Scientist: The target is pyridoxamine-phosphate oxidase from Cyclobacteriaceae, possibly a single domain of it, an enzyme family that makes the active form of vitamin B6. The binder is a nanobody. The site poses an awkward chemical problem: target bases such as R22, K27, K28 and K89 sit among target acids such as E19, D26 and E56, with little greasy surface beyond L25. A side chain that suits one neighbor can offend the next. Here are the sequences, each numbered straight along its chain.

Target sequence: MLIKKEYSYDTSFQAIKHELHRGVLDKKHPFRFVVLSTIGVHGPDSRYTVLRAVDEGLHFFIYTDSRSEKVKELQAQPFAALLFYHPKKRFQVRIQVKSLIHHQNDIAQQHWKKVQGEGRKAYNSILSPGTSIEIPDEAFAWNENLEDFFFFTVLELIPSSIELLQLNALEHLRIKFTAVNDQWSGQWLAP

Starting nanobody: QVQLVESGGGLVQAGGSLRLSCAASGFTFSDSGMYWYRQAPGKEREWVAAISSDGSITRYADSVKGRFTISRDNAKNTVYLQMNSLKPEDTAVYYCNVDVYSRGKGLNEYWGQGTQVTVSA

Predicted structure:
């Protein structure tokens, strides 16, 4: 369990914030993988992504390819949601975010330095993500110059609300935090 | 068996310094992020500092930022907390914490027994 009903709003917020940071500090923490939900042309769109960084201001960073459907969707509608689940502590965190897309700018370049070795192939594929192919082997081709980050894209996700649902038999806890002018205010909700 | 043993606590006057150590055993230390928490009398346990498995990333609670430094020595399986410019409000039991993944048991959280830090006015 992450929080207790006796916690103050600040204590609960700090617990949630810290657990989100554990997702990038520990390679095996379940928050390394996060669902990103976007507004697609055919309705809601969702996929797992890898959480790459969480900064001191609680901005979330995800790496992707500029040619991907998620990038096209965020260019059209910058609002999205993040969903985290902790299977051992049995809680979820839902986060409403607004995206900033970094492509071929200084921020993308700074993050590209953190992508090492063979991992750079993920952002240098010959075929764009989602291209129709006849057999899987057709997708296993990469540009020879792995120093290029032409398609590499960083999604910076800025939270407006953070909501926890903690499961405990008949005593679930639900708490929501809303950002207003760089201040977070909490509110207990019915589970 | 996972074991975390804190040491280095004690009584110190305000403005003073202490260095805490946490000796770890029973898991692959270099694969795990390490965390410091504290619990003051009558308060809930709160996070203090965090360090990534290779030491390249550190994070601090706002209340200790600029005064405390977390570090690790993967050869000695030890994490440290250097506490400078101590204040009476830093008085607490300080705990070392880790998440350990093991085949068949999954991810489990472990705590040390804690070490008392008391900062006198």
């Amino acid at each position: 369990m992450l929080i207790k009903k006796e916690y103050s709003y600040d204590t609960s917020f700090q617990a949630i914030k810290h657990e989100l940071h554990r997702g990038v500090l520990d390679k095996k923490h379940p928050f390394r993988f996060v669902v990103l939900s976007t507004i697609g042309v055919h309705g809601p769109d969702s996929r797992y992504t890898v959480l790459r960084a969480v900064d001191e201001g609680l901005h979330f960073f995800i790496y992707t390819d500029s040619r991907s459907e998620k990038v096209k969707e965020l260019q059209a509608q910058p609002f999205a949601a993040l969903l985290f689940y902790h299977p051992k502590k049995r809680f979820q965190v839902r986060i409403q975010v607004k995206s900033l897309i970094h492509h071929q700018n200084d921020i993308a370049q700074q993050h590209w330095k953190k992508v090492q070795g063979e991992g750079r192939k993920a952002y240098n594929s010959i075929l764009s993500p989602g291209t129709s192919i006849e057999i899987p082997d057709e997708a296993f081709a990469w540009n020879e110059n792995l120093e290029d980050f032409f398609f590499f894209t960083v999604l910076e996700l800025i939270p407006s609300s953070i909501e926890l649902l903690q499961l405990n038999a008949l005593e679930h806890l639900r708490i929501k935090f809303t950002a207003v002018n760089d201040q977070w205010s909490g509110q207990w909700l019915a589970p | 068996q996972v074991q975390l043993v804190e040491s280095g606590g004690g009584l110190v006057q305000a403005g003073g310094s202490l260095r805490l150590s946490c000796a770890a055993s029973g898991f692959t230390f270099s694969d795990s992020g390490m965390y410091w928490y504290r619990q003051a009398p009558g308060k809930e346990r709160e996070w203090v500092a965090a360090i990534s498995s290779d030491g390249s990333i550190t994070r601090y609670a706002d209340s200790v930022k600029g005064r405390f430094t977390i570090s690790r020595d993967n050869a000695k399986n030890t994490v440290y907390l250097q506490m400078n410019s101590l204040k009476p409000e830093d008085t607490a039991v300080y705990y070392c914490n880790v998440d350990v993944y093991s085949r068949g048991k999954g991810l489990n959280e472990y705590w040390g027994q804690g070490t008392q830090v008391t900062v006198s006015a």

What should I know before we go through the mutations?

Colleague: That everything here, structures and outcomes alike, is a computer estimate based on predicted interfaces; nothing has been measured. In the starting model, the binder's Y35 and Y37 meet target H18 and R22, its R59 and K65 reach target E56, and its E109 pairs with target R22 and K89. Each variant is compared with the parent sequence, which changes only when a variant beats it.

Scientist: Start in CDR1. Binder Y35 packs against target H18, R22 and L25. Is it true that Y to Q at position 35 would leave binding to the target unaffected?

Colleague: No, predicted binding drops, and by a lot. The model finds no placement it trusts, so there are no new contacts to read. Glutamine is polar but has no aromatic ring, which probably costs the packing. The parent sequence stays.

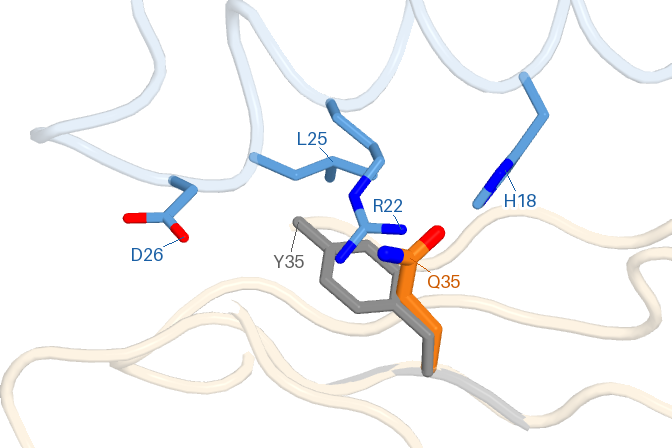
Close-up of Y35Q laid onto the earlier design's pose, with the old side chain in gray, the new one in orange and target residues H18, R22, L25 and D26 in blue. The close-ups each come from a single predicted structure, whose polar contacts are dashed; some don't hold up in repeat predictions, and the text doesn't count them.

Scientist: Now CDR2, where binder I57 packs on target L25. Hey, I to R at position 57: good idea or bad idea for binding?

Colleague: Bad idea, on the predictions; binding drops steeply. Again the complex has no dependable pose. Arginine swaps a greasy side chain for a positive one in a neighborhood that already holds target R22, K27 and K28, so repulsion is a plausible cause. The parent sequence is unchanged.

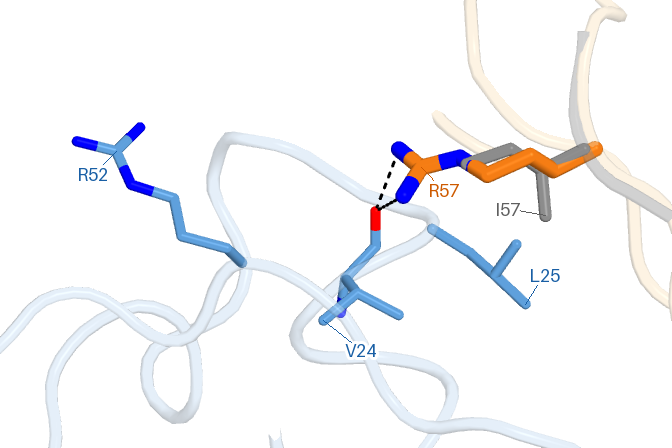
Close-up of I57R with target residues V24, L25 and R52.

Scientist: Back to Y35 and its packing on H18, R22 and L25. What's the binding outcome of Y to F at position 35, which keeps the ring and removes only the hydroxyl?

Colleague: A large predicted reduction. No reliable pose comes out of this one either. The ring alone is apparently not enough, which suggests the hydroxyl matters, although the parent's contacts at this residue show only packing and don't explain the size of the loss. Tyrosine stays.

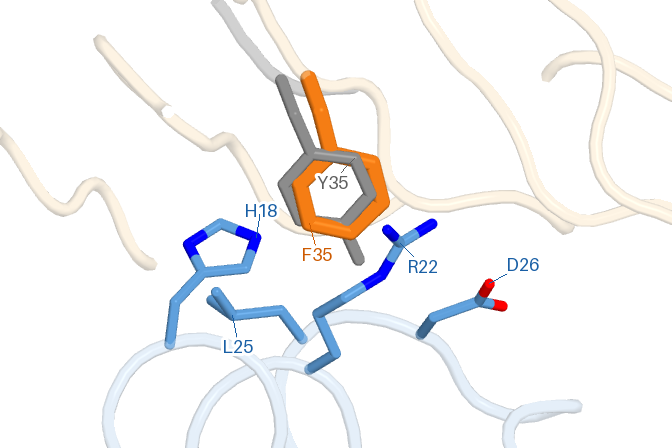
Close-up of Y35F with target residues H18, R22, L25 and D26.

Scientist: Binder S52, also in CDR2, packs on target L25. Is it true that S to T at position 52 would leave binding to the target unaffected?

Colleague: No, binding is predicted to fall sharply. The modelled interface can't be placed with confidence, so the contacts can't say why. Threonine keeps the hydroxyl and adds a methyl group, so the likeliest inference is that there is little spare room here. Serine stays.

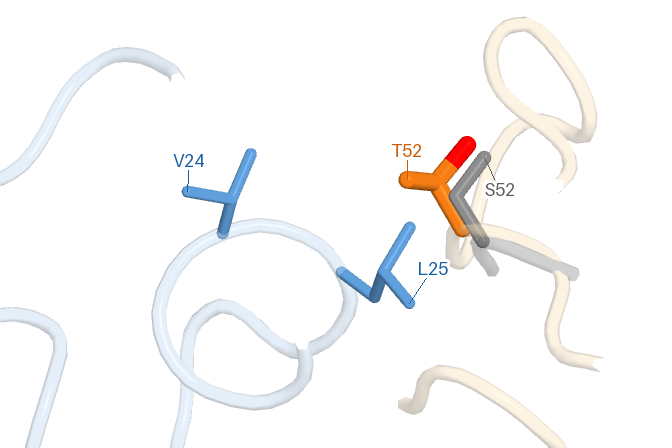
Close-up of S52T with target residues V24 and L25.

Scientist: In CDR3, binder V98 only grazes target R22. Hey, V to F at position 98: good idea or bad idea for binding?

Colleague: Bad idea, by the model's estimate; binding drops a long way. Once more there is no pose to trust. Phenylalanine is much bulkier than valine, and that extra size may disturb the loop or its fit. A residue with little contact of its own can still be a poor place for bulk. Valine stays.

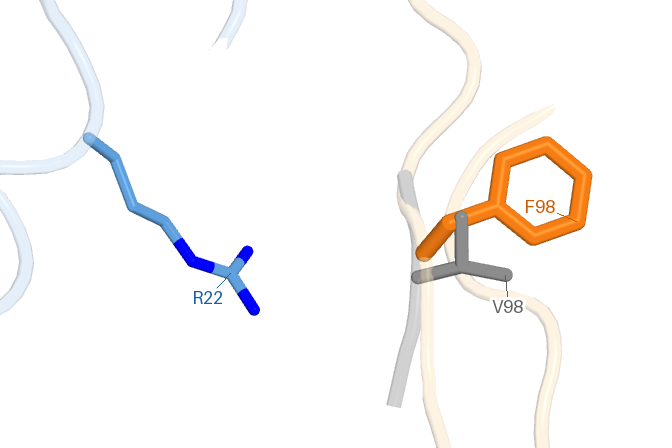
Close-up of V98F with target residue R22.

Scientist: Position 57 again, where isoleucine packs on L25. What's the binding outcome of I to E there?

Colleague: A predicted improvement, so E57 goes into the parent sequence. The new side chain only skims L25, while binder R59 now packs on that leucine and Y35 no longer does. E57 makes no recorded salt bridge, so its benefit isn't visible as a direct contact. Since arginine fails here and glutamate does well, negative charge near a partly basic patch is a reasonable guess.

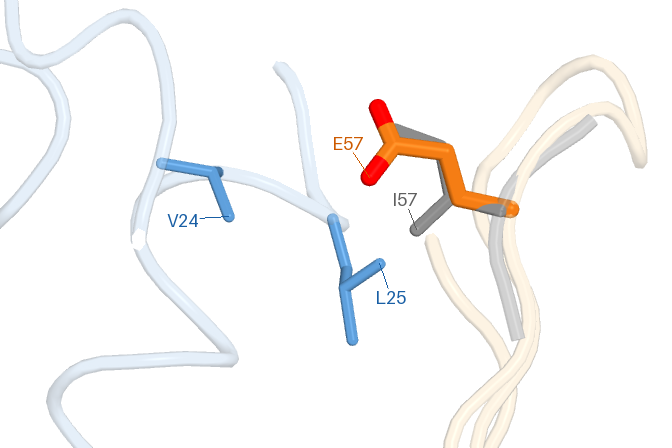
Close-up of I57E with target residues V24 and L25.

Scientist: With E57 in place, Y35 is recorded packing on R22 alone. Is it true that Y to W at position 35 would leave binding to the target unaffected?

Colleague: No, binding is predicted to drop. Tryptophan actually packs on more of the target: H18, R22 and L25. Binder N108 also gains a hydrogen bond to target K88, while K105 loses its backbone hydrogen bond to that same lysine. More contact isn't a better interface here; tryptophan is larger and lacks tyrosine's hydroxyl, and either could count against it. Tyrosine stays.

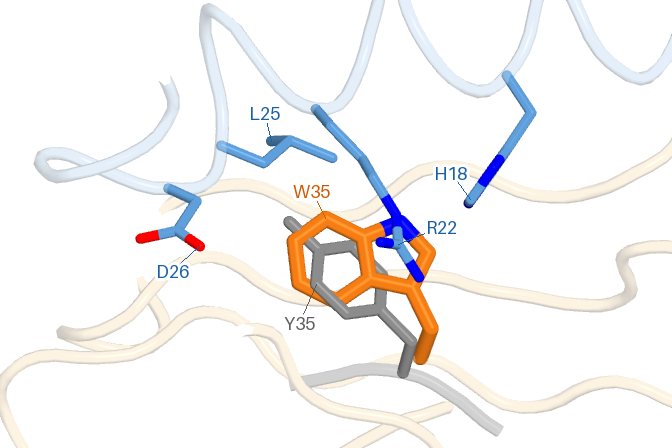
Close-up of Y35W with target residues H18, R22, L25 and D26.

Scientist: Next door in CDR2, S53 meets target L25 through a hydrogen bond between the two backbones. Hey, S to E at position 53: good idea or bad idea for binding?

Colleague: Good idea, on the predictions; affinity rises. The parent sequence now carries E53 as well as E57. The backbone link to L25 gives way to a hydrogen bond from the glutamate side chain to the backbone of target K27, plus packing on K27. The acid also sits near target D26, which should be unfavorable, but the company of a lysine probably outweighs it.

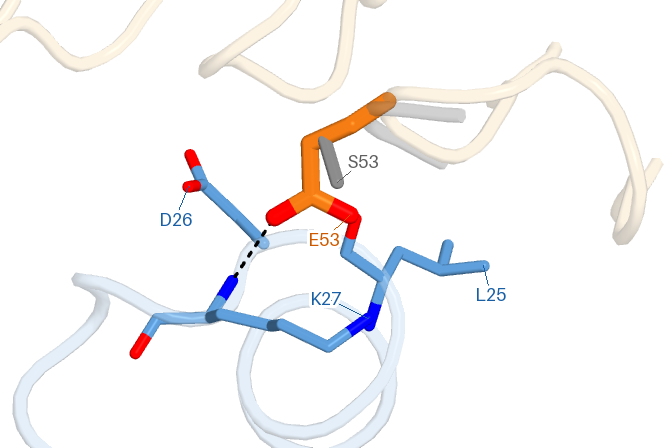
Close-up of S53E with target residues L25, D26 and K27.

Scientist: Over in CDR3, binder E109 forms salt bridges with target R22 and K89. What's the binding outcome of E to D at position 109, the same charge on a shorter side chain?

Colleague: A predicted reduction. D109 holds no steady contact with the target, so both salt bridges go. Aspartate is one carbon shorter, and it probably can't reach the two bases. Glutamate stays.

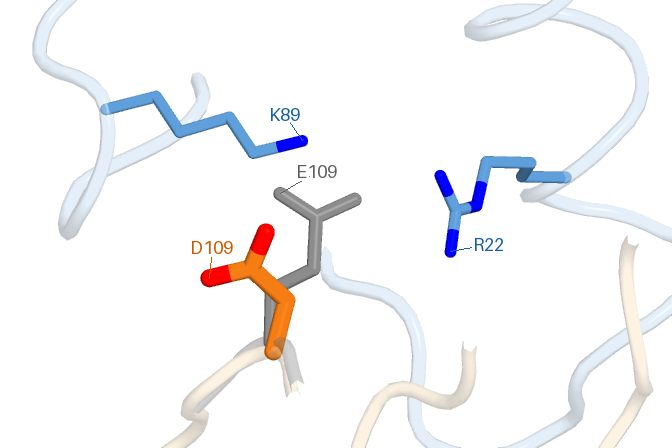
Close-up of E109D with target residues R22 and K89.

Scientist: Binder D99 has a split situation: a salt bridge with target R22, but target acids E19 and D26 close by. Is it true that D to S at position 99 would leave binding to the target unaffected?

Colleague: No, predicted binding drops. S99 keeps a hydrogen bond to R22 but not the salt bridge. Elsewhere, E53 loses its hydrogen bond to K27's backbone along with its closeness to D26, R59 stops packing on L25, and E109 ends up near E19. Giving up a charge pair with R22 is the simplest explanation, though those other shifts may contribute. Aspartate stays.

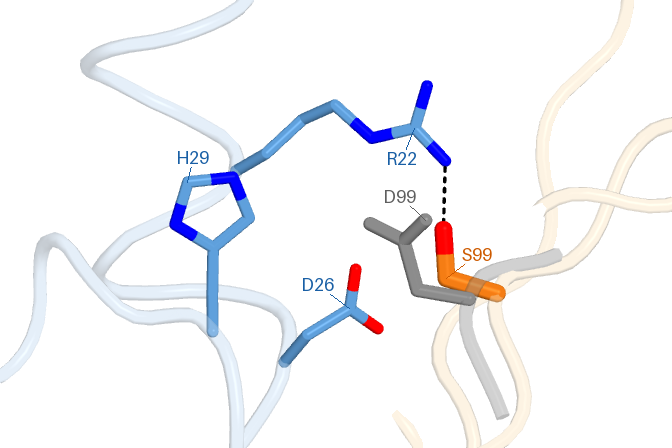
Close-up of D99S with target residues R22, D26 and H29.

Scientist: The parent sequence now has both glutamates, and Y35 packs on H18 and R22. Hey, Y to W at position 35 in this setting: good idea or bad idea for binding?

Colleague: Bad idea; the modelled binding drops heavily. W35 packs on R22, L25 and D26 but leaves H18. As before, a larger ring system without the tyrosine hydroxyl seems a poor substitute. Tyrosine stays.

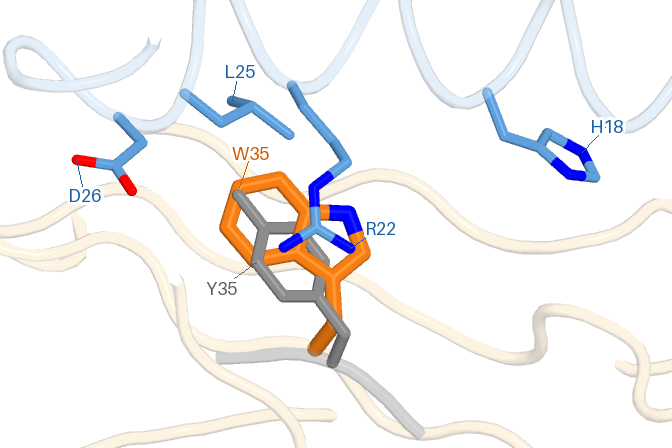
Close-up of Y35W, in the parent carrying E53 and E57, with target residues H18, R22, L25 and D26.

Scientist: Then a pair: Y to W at position 35 together with D to S at position 99. Y35 packs on H18 and R22; D99 bridges to R22 near E19 and D26. What's the binding outcome?

Colleague: A large predicted reduction. W35 packs on H21, R22, L25 and D26 and hydrogen-bonds to D26, while S99 hydrogen-bonds to R22. E53 loses both its K27 backbone bond and its nearness to D26. Each mutation also lowers predicted binding alone in this parent, so the result is no surprise, but the pair can't divide the blame. Neither is kept.

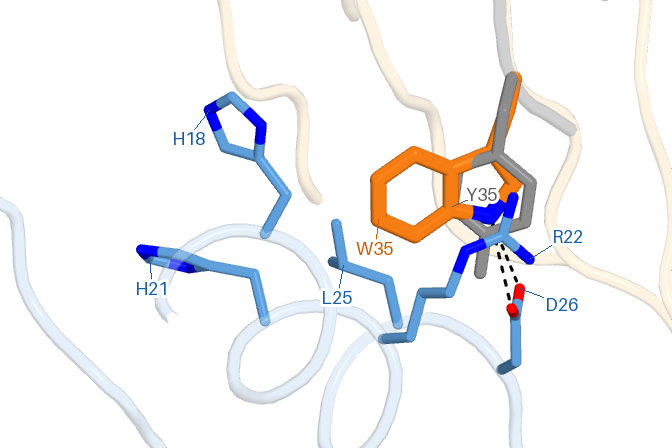
Close-up of Y35W, from the variant that also carries D99S, with target residues H18, H21, R22, L25 and D26.

Scientist: Another pair: Y to W at position 35 with E to D at position 109. The old residues are Y35 on H18 and R22, and E109 bridging R22 and K89. Is it true that this would leave binding to the target unaffected?

Colleague: No, binding is again expected to drop by a wide margin. W35 packs on H18, R22 and L25, but D109 merely brushes K89, and E53 loses its bond to K27's backbone. Binder D31 does gain packing on target K28. The lost salt bridges fit the shorter aspartate, though both mutations may share the cost. The parent sequence stands.

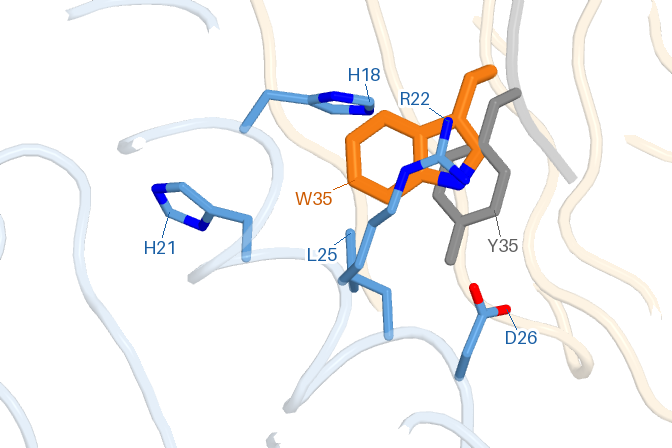
Close-up of Y35W, from the variant that also carries E109D, with target residues H18, H21, R22, L25 and D26.

Scientist: Binder G33, in CDR1, has no side chain and just skims target L25 and D26. Hey, G to S at position 33: good idea or bad idea for binding?

Colleague: Bad idea in this parent, on the predictions; binding drops. S33 does gain something locally: a hydrogen bond to L25's backbone and packing on L25 and D26. Meanwhile S52 loses its packing on L25, and E53 its bond to K27's backbone. Perhaps the new side chain disturbs its CDR2 neighbors more than it helps. Glycine stays.

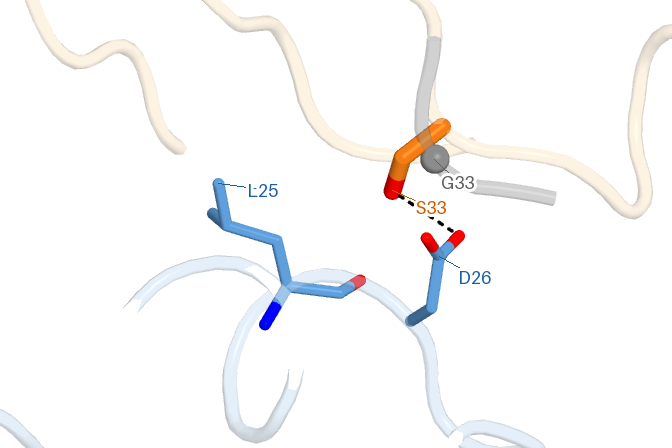
Close-up of G33S with target residues L25 and D26.

Scientist: A CDR3 pair now: N to G at position 97 and D to S at position 99. N97 hydrogen-bonds to R22, and D99 has its R22 salt bridge beside E19 and D26. What's the binding outcome?

Colleague: A predicted improvement, and both mutations enter the parent sequence. G97 has no steady target contact, and S99 only grazes R22 and D26. Elsewhere, Y35 gains a hydrogen bond to R22, E44 a salt bridge with target K4, and W47 packing on target Q14. Y37 loses its hydrogen bond to R22, S52 its packing on L25, and E53 its closeness to D26. Removing D99's charge from beside two acids may help, but D99S alone does worse and N97G alone is untested, so the credit belongs to the pair.

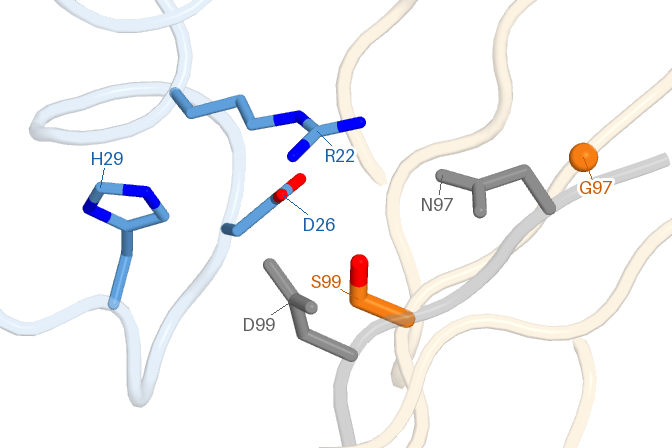
Close-up of D99S and N97G with target residues R22, D26 and H29.

Scientist: In this new parent, G33 still only skims L25 and D26. Is it true that G to R at position 33 would leave binding to the target unaffected?

Colleague: No, binding is predicted to fall severely. The model gives no trustworthy pose. An opposite charge near D26 might look attractive, but arginine is very large to put in place of glycine, and size is the likelier problem. Glycine stays.

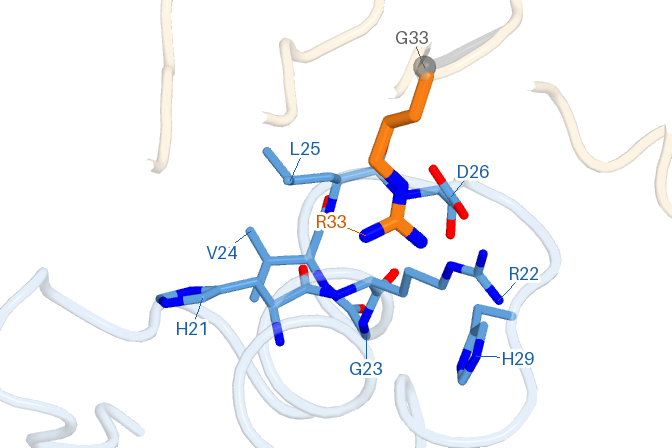
Close-up of G33R laid onto the earlier design's pose, with target residues H21, R22, G23, V24, L25, D26 and H29.

Scientist: Binder A50, in CDR2, lightly touches H18 and L25. Hey, A to G at position 50: good idea or bad idea for binding?

Colleague: Bad idea; computed binding drops far. G50 touches only L25, lightly. Y35 gains packing on L25 but loses its packing on H18 and its hydrogen bond to R22, and Y37 loses its hydrogen bond to H18. E44 packing on K4 and W47 bonding to H18 don't make up for that. Even alanine's small methyl group seems to help support the tyrosines. Alanine stays.

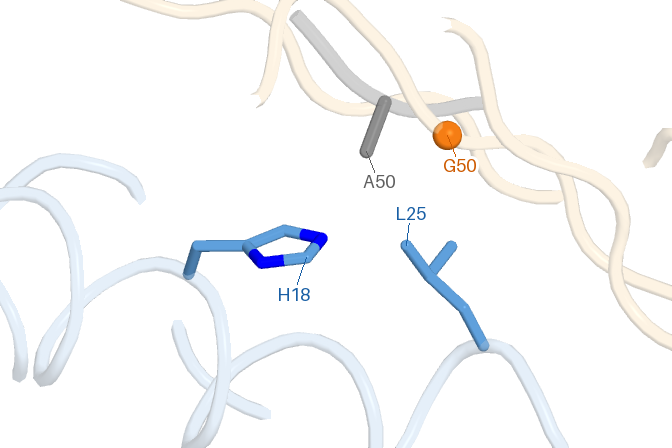
Close-up of A50G with target residues H18 and L25.

Scientist: G33 again, grazing L25 and D26, but now with G97 and S99 in the parent sequence. What's the binding outcome of G to S at position 33 here?

Colleague: A predicted improvement, so S33 is carried forward. It packs on L25 and hydrogen-bonds to D26. The same mutation lowers predicted binding before the CDR3 pair is present, so its value depends on context. Relaxed crowding or charge around D26 could be why, but the contacts don't settle it.

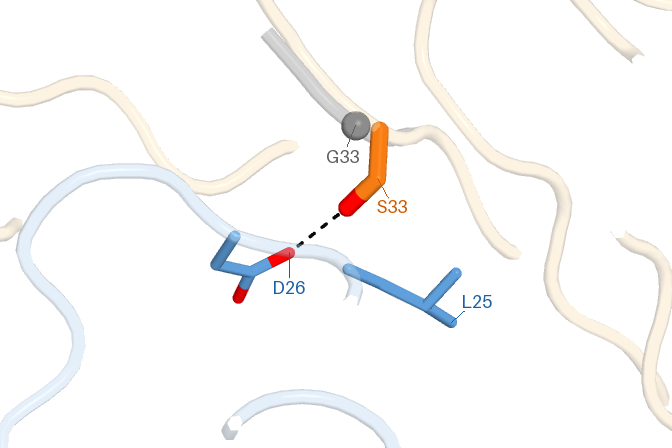
Close-up of G33S, in the parent carrying G97 and S99, with target residues L25 and D26.

Scientist: So which design finishes best?

Colleague: This last one, with S33, E53, E57, G97 and S99. Its predicted binding is far better than the starting design's, and its modelled interface is confident.

Final nanobody: QVQLVESGGGLVQAGGSLRLSCAASGFTFSDSSMYWYRQAPGKEREWVAAISEDGSETRYADSVKGRFTISRDNAKNTVYLQMNSLKPEDTAVYYCGVSVYSRGKGLNEYWGQGTQVTVSA

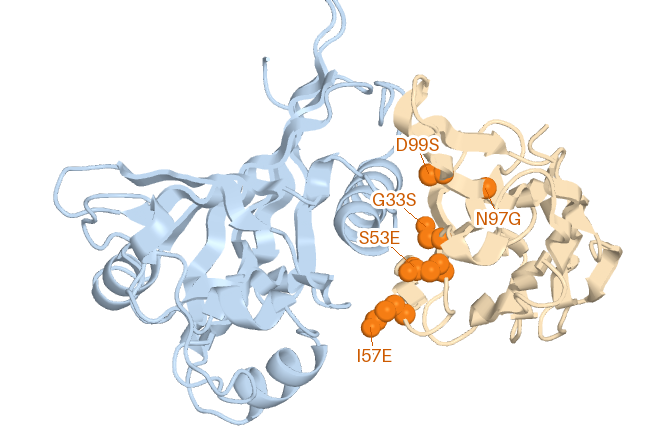
The whole final complex, with the target in pale blue, the binder in pale orange and the side chains that differ from the start as orange spheres.

Scientist: What does this target want from a binder, then?

Colleague: The predictions favor tyrosine at position 35, set against H18 and R22: glutamine, phenylalanine and tryptophan all do worse, so it seems to need both the ring and the hydroxyl. They favor glutamate at 109, long enough to reach R22 and K89, and glutamate at 53 and 57, near the basic patch. The contacts explain 53 better than 57.

Around those, small residues do best: alanine at 50, serine at 52 and valine at 98 each beat the one alternative tried. At 33, serine helps only once G97 and S99 are present, and those two are supported only as a pair.

The final model also leans on residues nobody has varied here: Y37 and W47 on H18, R59 and K65 at E56, and E44 and D62 with K4 and K17. They look worth keeping, but that rests on contacts alone.

Scientist: And what to avoid?

Colleague: On these predictions, arginine at 33 or 57, extra bulk at 52 or 98, a shortened acid at 109, and any swap of Y35 made just to gain contact area. Judge the charge at 99 together with its neighbors, because removing it hurts in one setting and comes with a gain in another.